Designing a nanobody against holo-[acyl-carrier-protein] synthase

How can a binder satisfy a surface where charged and oily groups lie side by side? This site on holo-[acyl-carrier-protein] synthase from Anaerolineae mixes acidic, basic and aromatic side chains. Covering nonpolar surface is generally favorable, but burying a charge without a partner is costly.

The target sequence is: MVLGVGIDIVEIKEIADSIQNEAFLRRVFTHAELKAVERYRNKAEHLAGKFAAKEAFMKAIGAGIQQEVWFTQIEVLSDESGKPHIHASGEAEKRMKETNAAQIHVSISHAGDVAVAVVILDR

The starting nanobody is: QVKLQESGGGLVQPGESLTLSCAVSVRRLSLMDLGWYRQAPGKQREMVASIPLMTENNYLDSVKGRFTVSRDNTKNTVKLQMNSLKPEDTAIYYCNAIRFSGGDTVSYWGQGTQVTVSS

The predicted pose of the binder on its target:
Amino acid sequence: MVLGVGIDIVEIKEIADSIQNEAFLRRVFTHAELKAVERYRNKAEHLAGKFAAKEAFMKAIGAGIQQEVWFTQIEVLSDESGKPHIHASGEAEKRMKETNAAQIHVSISHAGDVAVAVVILDR
Amino acid sequence: QVKLQESGGGLVQPGESLTLSCAVSVRRLSLMDLGWYRQAPGKQREMVASIPLMTENNYLDSVKGRFTVSRDNTKNTVKLQMNSLKPEDTAIYYCNAIRFSGGDTVSYWGQGTQVTVSS
């Protein structure tokens, strides 16, 4: 049973500009996320995808008002096949459980100058 | 270009409450640090409350437990709930937004709204 859906579209250039600031980078992305993109030439594209996934997750749990859900509590990493997964912690995890969701599905795509992510919360 | 507009200031009695609101003209508020500052006559501007980039809020020690800052990224608004107001809270309150750009920051300020707590 689908319990929540979120979608977000972000301009890669906006993320590319913001990640040049170290404080932004460390407040938005976990160490593991930053480590995972080190191998890519186009780090901004991959980080924009992760950012879009975090925003989509927040929309899926209905976080329209800030309630101590931090970007680093929504960790987006890929498995060996390149499939993205979200691991929620802290307040993000608590809010997800309040929706009665047990599983998080995420898909990330890039086209031209944008990254898009969809998140589905499932029983 | 980011424009900020505060509202909700006024004259109140000690112990009363006010809600300040700030409208922020941006495409995506969640990419910005936000905050409230105040400046009393003859004093330097000081941070009252901050909402760094969807992370832990910070408060000036003298307002902790009385003031609460919040943001609404869908309405592009920032609010400051001020409870148990004291005469020493009298000041011009400014909304602040910080955009991260090119390895630097750009800071934007509102015009300010006066809060007066009668003594």
């Amino acid at each position: 049973m689908v319990l929540g859906v979120g979608i977000d579209i972000v301009e890669i250039k906006e993320i590319a500009d913001s990640i040049q600031n170290e404080a932004f980078l460390r407040r938005v992305f976990t160490h593991a996320e930053l480590k995972a993109v080190e191998r890519y030439r186009n780090k901004a594209e991959h980080l924009a995808g992760k950012f879009a996934a975090k925003e989509a997750f927040m929309k899926a749990i209905g976080a329209g008002i800030q309630q101590e859900v931090w970007f680093t509590q929504i960790e987006v990493l890929s498995d060996e096949s390149g499939k993205p997964h979200i691991h929620a912690s802290g307040e993000a995890e608590k809010r997800m459980k309040e929706t009665n969701a047990a599983q998080i599905h995420v898909s990330i795509s890039h086209a031209g100058d944008v990254a898009v992510a969809v998140v589905i919360l499932d029983r | 270009q980011v424009k900020l507009q505060e509202s909700g200031g006024g004259l109140v009695q000690p112990g009363e409450s006010l809600t300040l609101s700030c409208a922020v003209s941006v495409r995506r508020l969640s990419l910005m640090d936000l905050g409230w500052y105040r400046q009393a006559p003859g004093k330097q501007r000081e941070m009252v409350a901050s909402i760094p980039l969807m992370t832990e809020n910070n408060y000036l020690d003298s307002v902790k437990g009385r003031f609460t800052v919040s943001r609404d990224n869908t309405k592009n608004t920032v609010k400051l709930q001020m409870n148990s107001l004291k005469p020493e809270d009298t000041a011009i309150y400014y909304c602040n937004a910080i955009r991260f750009s090119g390895g630097d920051t750009v800071s934007y300020w509102g015009q300010g709204t006066q809060v007066t707590v009668s003594s």

Residues are numbered sequentially along each chain, without an antibody numbering scheme, and CDR1 to CDR3 are the nanobody's binding loops. All structures and outcomes here are computer predictions, untested by experiment. Each trial alters the running best, initially the starting nanobody, and is compared with it.

Q: What does M54V in CDR2 do?

A: It underperforms in silico and is dropped. Met54 lies against target Met58 and Phe71, whereas valine touches target Arg27 and makes a backbone hydrogen bond to Trp70. The shorter side chain probably cannot reach the original nonpolar patch.

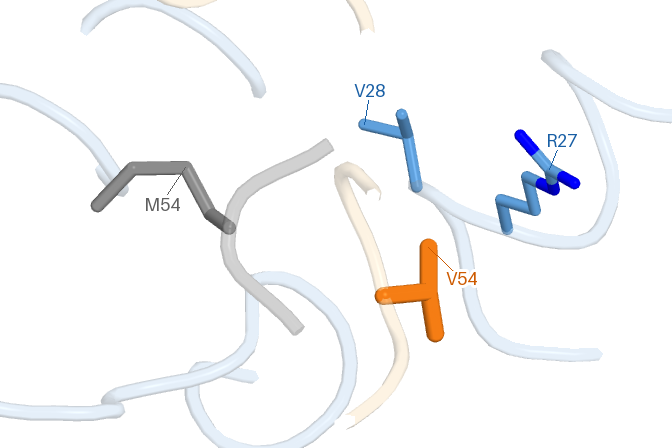
M54V near target Arg27 and Val28, with the old binder overlaid on the new pose, the old side chain gray, the new one orange and target residues blue. Each close-up shows one of several predicted models, with close polar atoms joined by dashes; only those that persist from model to model count as bonds in the text.

Q: How does S30E in CDR1 fare?

A: The variant is a far poorer predicted binder and is discarded. Ser30 hydrogen-bonds to target Glu55, while the glutamate version cannot be placed reliably. A larger, negative side chain beside that acid plausibly brings both crowding and repulsion.

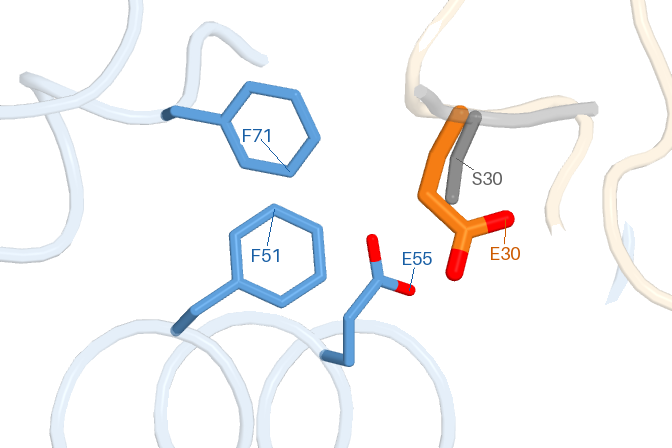
S30E with target Phe51, Glu55 and Phe71.

Q: What follows from M54T in CDR2?

A: It is expected to reduce affinity, so Met54 stays. The pose is too uncertain to read new contacts from. Threonine is short and branched like valine, and may likewise fall short of target Met58 and Phe71.

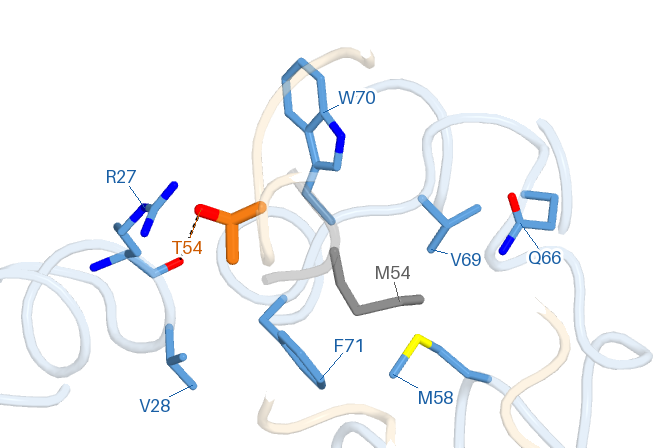
M54T with target residues including Met58, Trp70 and Phe71.

Q: What is the effect of R28G in CDR1?

A: Predicted affinity falls sharply, and the change is rejected. Arg28 forms salt bridges with target Asp8 and Glu55, hydrogen-bonds to the Ile9 backbone and rests against Val10 and Phe51. Glycine has no side chain to do any of this, which likely explains why no dependable pose emerges.

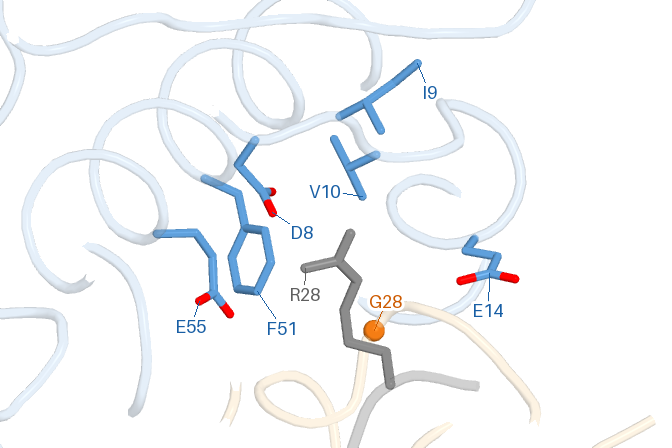
R28G with target residues including Asp8, Ile9 and Glu55.

Q: How do R27Y, N57I and S101T, one in each loop, perform together?

A: They outperform the start in silico and become the running best. The nanobody's Tyr27 gives up the salt bridge to target Glu11, instead bonding to its backbone and lying against Glu11 and Glu14. Ile57 grazes target Gln67, where asparagine had no steady contact, and Thr101 loses serine's hydrogen bond to target Asp17. Elsewhere, target Glu14 gains a salt bridge with the nanobody's Arg99 and loses touch with its Leu31. No single change can be credited.

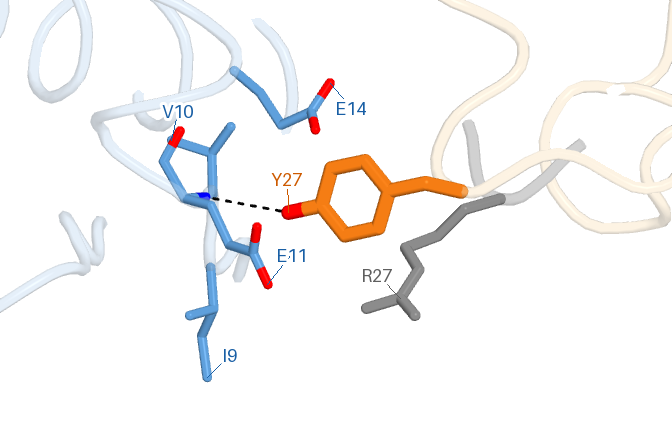
R27Y with target Ile9, Val10, Glu11 and Glu14.

Q: What happens with M54R in CDR2?

A: This is a poorer predicted binder and is set aside. Methionine now touches just target Phe71, while arginine reaches both Met58 and Phe71 and hydrogen-bonds to the backbone of Gln66 and Val69. These added contacts do not explain the decline.

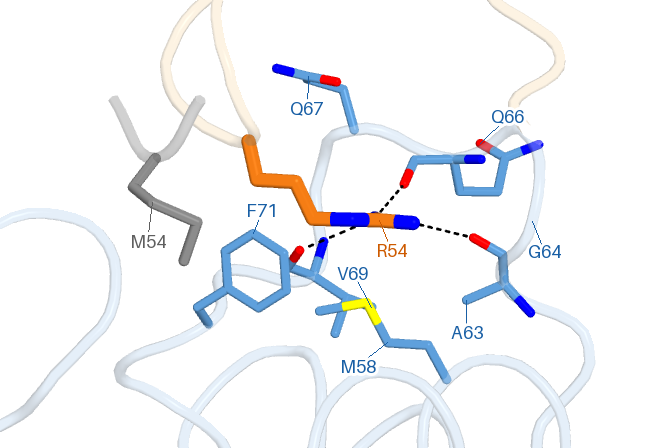
M54R with target residues including Met58, Gln66, Val69 and Phe71.

Q: How does F100Y in CDR3 compare?

A: Predicted affinity is essentially unchanged, so Phe100 stays. Tyrosine keeps the contacts with target Asn21 and Phe24 and adds hydrogen bonds to target Ser18 and Arg27. The new bonds may only repay the cost of taking polar groups out of water.

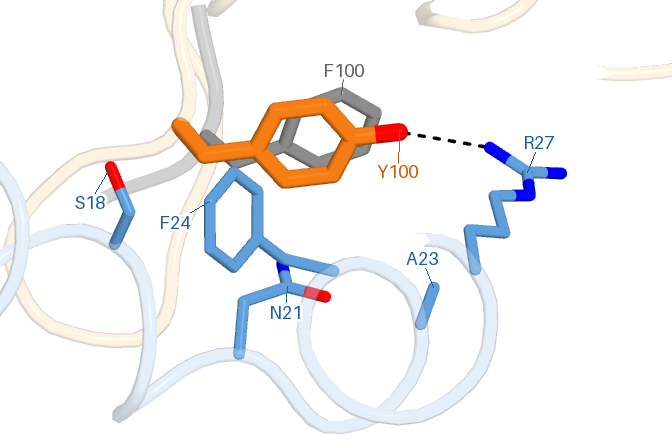
F100Y with target Ser18, Asn21, Ala23, Phe24 and Arg27.

Q: What comes of Y27N, T55S and F100I, spread across the loops?

A: The combination underperforms badly in silico and is dropped. Asn27 loses tyrosine's hold on target Glu11, and Ser55, like threonine, only skims the target. Ile100 keeps target Asn21 but loses Phe24, while the nanobody's Asp104 no longer bonds to Asn21. Removing the aromatic rings may cost useful packing, though the blame cannot be divided.

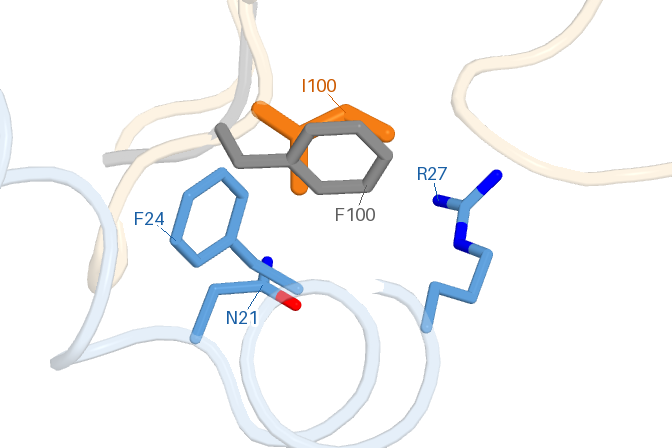
F100I with target Asn21, Phe24 and Arg27.

Q: What about L53R in CDR2 with T101S and D104T in CDR3?

A: Together they are expected to reduce affinity greatly and are not kept. The complex is too uncertain to show new contacts. Beforehand, Leu53 sits against target Phe24 and Arg27, Thr101 brushes target Asp17, and Asp104 bonds through its backbone to target Asn21. Putting a positive charge beside the target's Arg27 is a plausible culprit, but it is not tested alone.

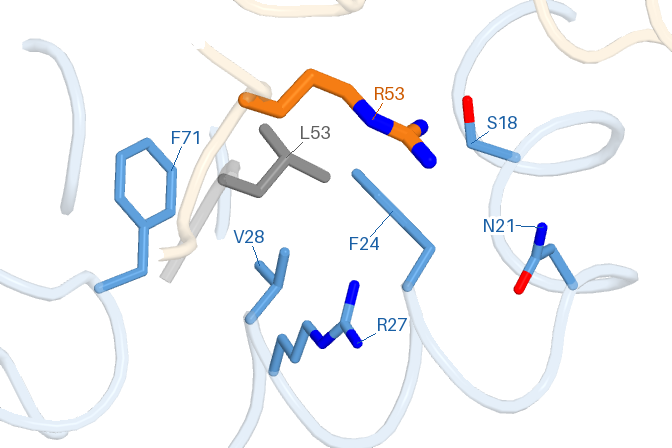
L53R with target residues including Phe24, Arg27 and Val28.

Q: What results from pairing F100Y with G102R in CDR3?

A: The pair gives a better predicted binder and becomes the running best. Tyr100 again bonds to target Ser18 and Arg27, and also touches Ala23. Arg102 lies along target Gln20, replacing glycine's backbone bonds to Asp17 and Asn21. The nanobody's Thr101 gains a backbone bond to target Asn21, while its Arg99 loses the bridge to target Glu14. Since F100Y alone was neutral, G102R appears to make the difference, at least alongside tyrosine.

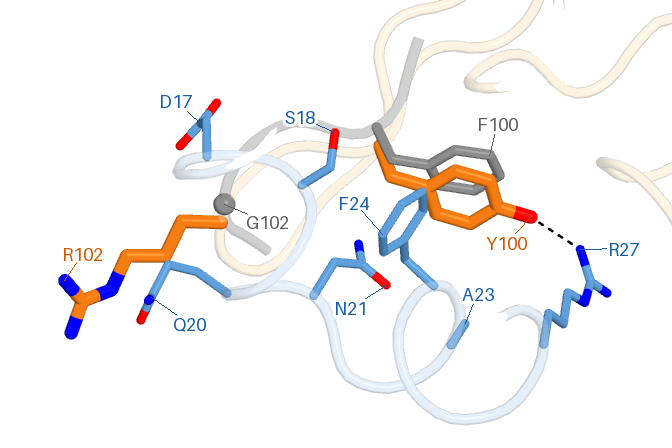
F100Y and G102R with target residues including Ser18, Gln20, Asn21 and Phe24.

Q: How do S30T in CDR1 and T55V in CDR2 fare?

A: They underperform in silico and are left behind. Thr30 keeps the hydrogen bond to target Glu55 and adds contact with Phe71, but Val55 only grazes target Arg27, where threonine sat snugly. The nanobody's Met54 also loses its contact with target Gln66 and its backbone bond to Phe71. Either change could be unsettling CDR2.

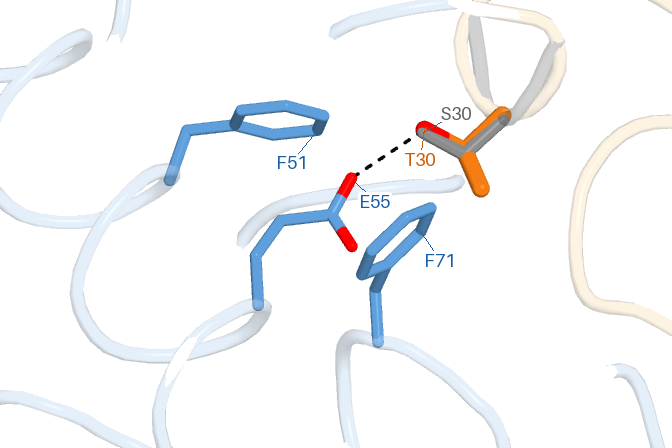
S30T with target Phe51, Glu55 and Phe71.

Q: What does L31I in CDR1 do?

A: It performs about the same in silico, and Leu31 remains. Both isomers nestle against target Phe24 and Phe51, suggesting that these rings accept either nonpolar shape. Elsewhere, framework Asp72 gains contact with target Ile65, while the nanobody's Met54 loosens its hold.

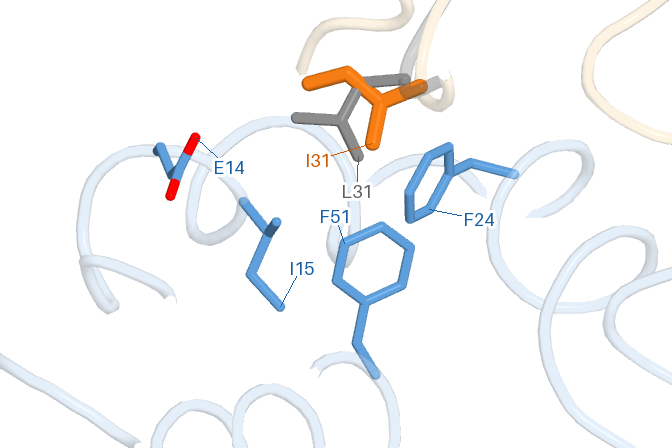
L31I with target Glu14, Ile15, Phe24 and Phe51.

Q: What is the effect of Y27R in CDR1?

A: This return to the starting residue is expected to enhance affinity and joins the running best. Tyrosine bonds to the target's Glu11 backbone and lies against Glu14, whereas arginine only brushes Glu14. The nanobody's Pro52 also comes to rest on the target's Arg27. The direct contacts hardly explain the gain, though a positive charge may suit these acidic surroundings.

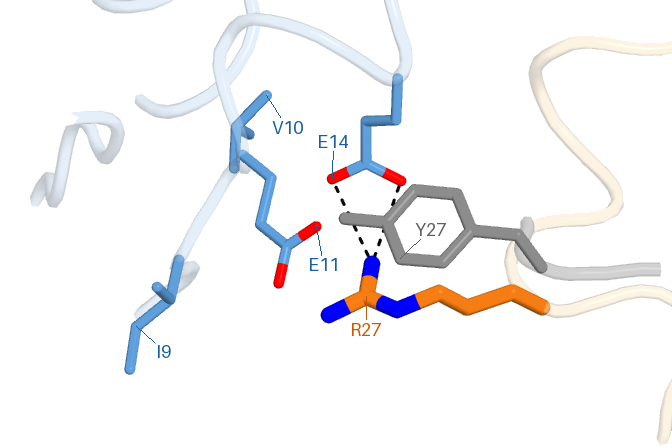
Y27R with target Ile9, Val10, Glu11 and Glu14.

Q: How does R28N in CDR1 perform?

A: It yields a much poorer predicted binder and is rejected. Arg28 by now bridges target Asp8, Glu14 and Glu55 and bonds to the Ile9 backbone. Asparagine makes only glancing contacts, and some CDR2 contacts vanish too. Taken with the glycine result, this suggests that the position needs length and positive charge.

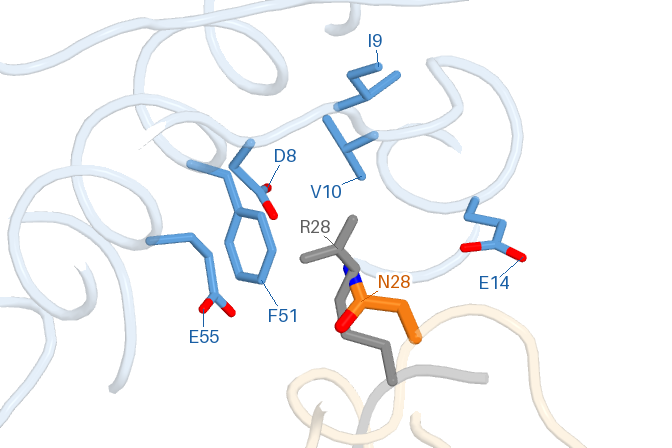
R28N with target residues including Asp8, Glu14 and Glu55.

Q: What happens when L31I in CDR1 joins P52I and M54R in CDR2?

A: The variant outperforms the running best in silico and replaces it. Ile31 keeps target Phe24 and Phe51, and Ile52 keeps proline's contact with target Arg27. Arg54 trades methionine's backbone bond with target Phe71 for bonds to the backbone of Ala63, Gln66 and Val69, while lying against Met58 and Phe71. The nanobody's Leu53 gains a backbone bond to target Gln67, though its Asp33 loses a salt bridge to target Arg27.

On earlier backgrounds, M54R alone lowered predicted affinity and L31I was neutral. Replacing the rigid proline may let the loop accommodate arginine, but P52I is never tested separately.

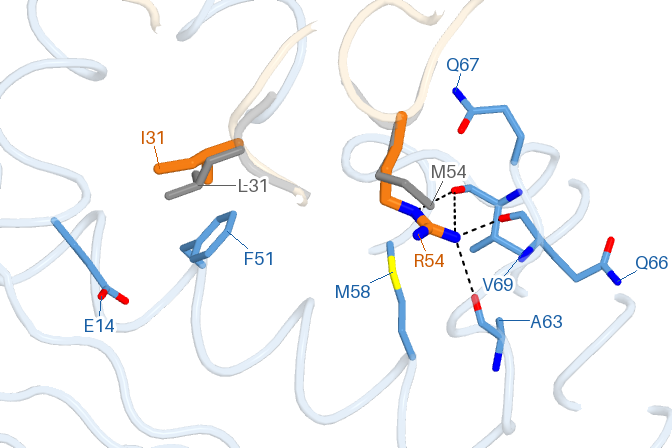
M54R and L31I with target residues including Phe51, Met58, Ala63, Gln66 and Val69.

Q: What follows from I51L and L53F in CDR2?

A: A large drop in affinity is predicted, and neither is kept. Leu51 has a weaker hold on target Gln67 than isoleucine does. Phe53 still meets target Phe24 and Arg27, but Gln67 loses its bonds to the nanobody's backbone at positions 53 and 55. The bulkier ring or the altered branching may displace the loop.

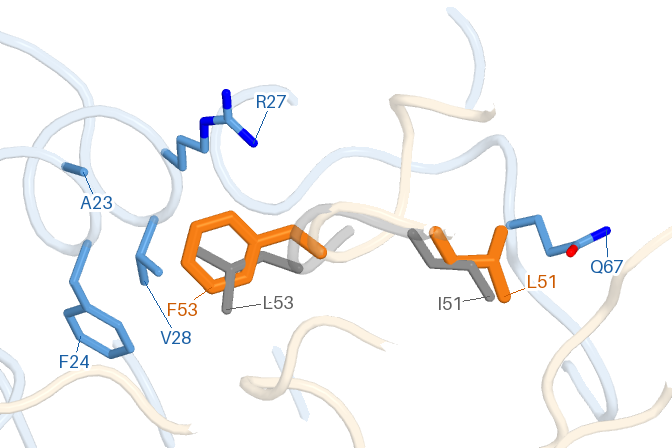
L53F and I51L with target Ala23, Phe24, Arg27, Val28 and Gln67.

Q: How do R28H, R54Y and T101H, one in each loop, compare?

A: They underperform by a wide margin in silico and are discarded. His28 keeps the bond to the target's Ile9 backbone but loses every salt bridge. Tyr54 still covers target Met58 and Phe71 and bonds to Glu55, yet gives up the bonds to Ala63, Gln66 and Val69. His101 preserves the backbone bond to target Asn21. The other variants at position 28 make losing that arginine the leading suspect, without proving it.

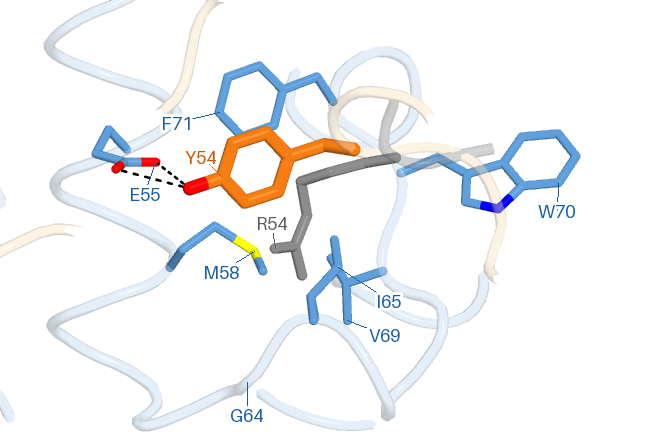
R54Y with target residues including Glu55, Met58, Ile65 and Phe71.

Q: What comes of R27H, T55D and Y100N, spread across the loops?

A: The result is a far poorer predicted binder with no trustworthy pose, and the running best stands. In that design, the nanobody's Arg27 bridges target Glu11, Thr55 touches target Arg27 and Trp70 and bonds to Gln67, and Tyr100 covers target Ser18, Asn21 and Phe24. Losing a positive charge, adding an acid and removing a large ring could each contribute.

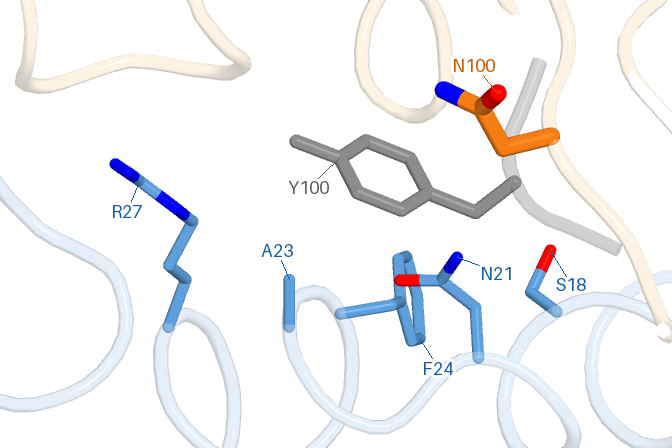
Y100N with target Ser18, Asn21, Ala23, Phe24 and Arg27.

The overall best comes from the trial combining L31I, P52I and M54R, and also carries N57I, F100Y, S101T and G102R. It is a far better predicted binder than the start, with a confidently modelled interface.

Its sequence is: QVKLQESGGGLVQPGESLTLSCAVSVRRLSIMDLGWYRQAPGKQREMVASIILRTEINYLDSVKGRFTVSRDNTKNTVKLQMNSLKPEDTAIYYCNAIRYTRGDTVSYWGQGTQVTVSS

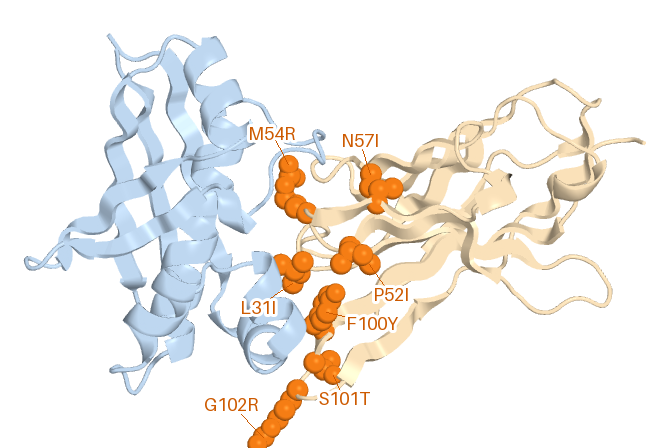
The final complex, with the target pale blue, the nanobody pale orange and side chains that differ from the start as orange spheres.

What does this target want from a binder? The predictions favor positive charge in CDR1, above all Arg28 reaching target Asp8, Glu14 and Glu55, with the nanobody's Arg27 near target Glu11. They favor a small serine at position 30 beside target Glu55, and aliphatic side chains at 31 and 53 against target Phe24. Position 54 appears to need length to reach target Met58 and Phe71, with arginine favored only in the company of Ile31 and Ile52. In CDR3, they favor an aromatic ring at 100 over target Asn21 and Phe24, and Arg102 alongside Tyr100.

The predictions argue against replacing Arg28, placing glutamate at 30 or putting short branched residues at 54. Less certainly, because these were changed only in groups, they disfavor charge or extra bulk at 53, replacing Thr55 and losing the ring at 100.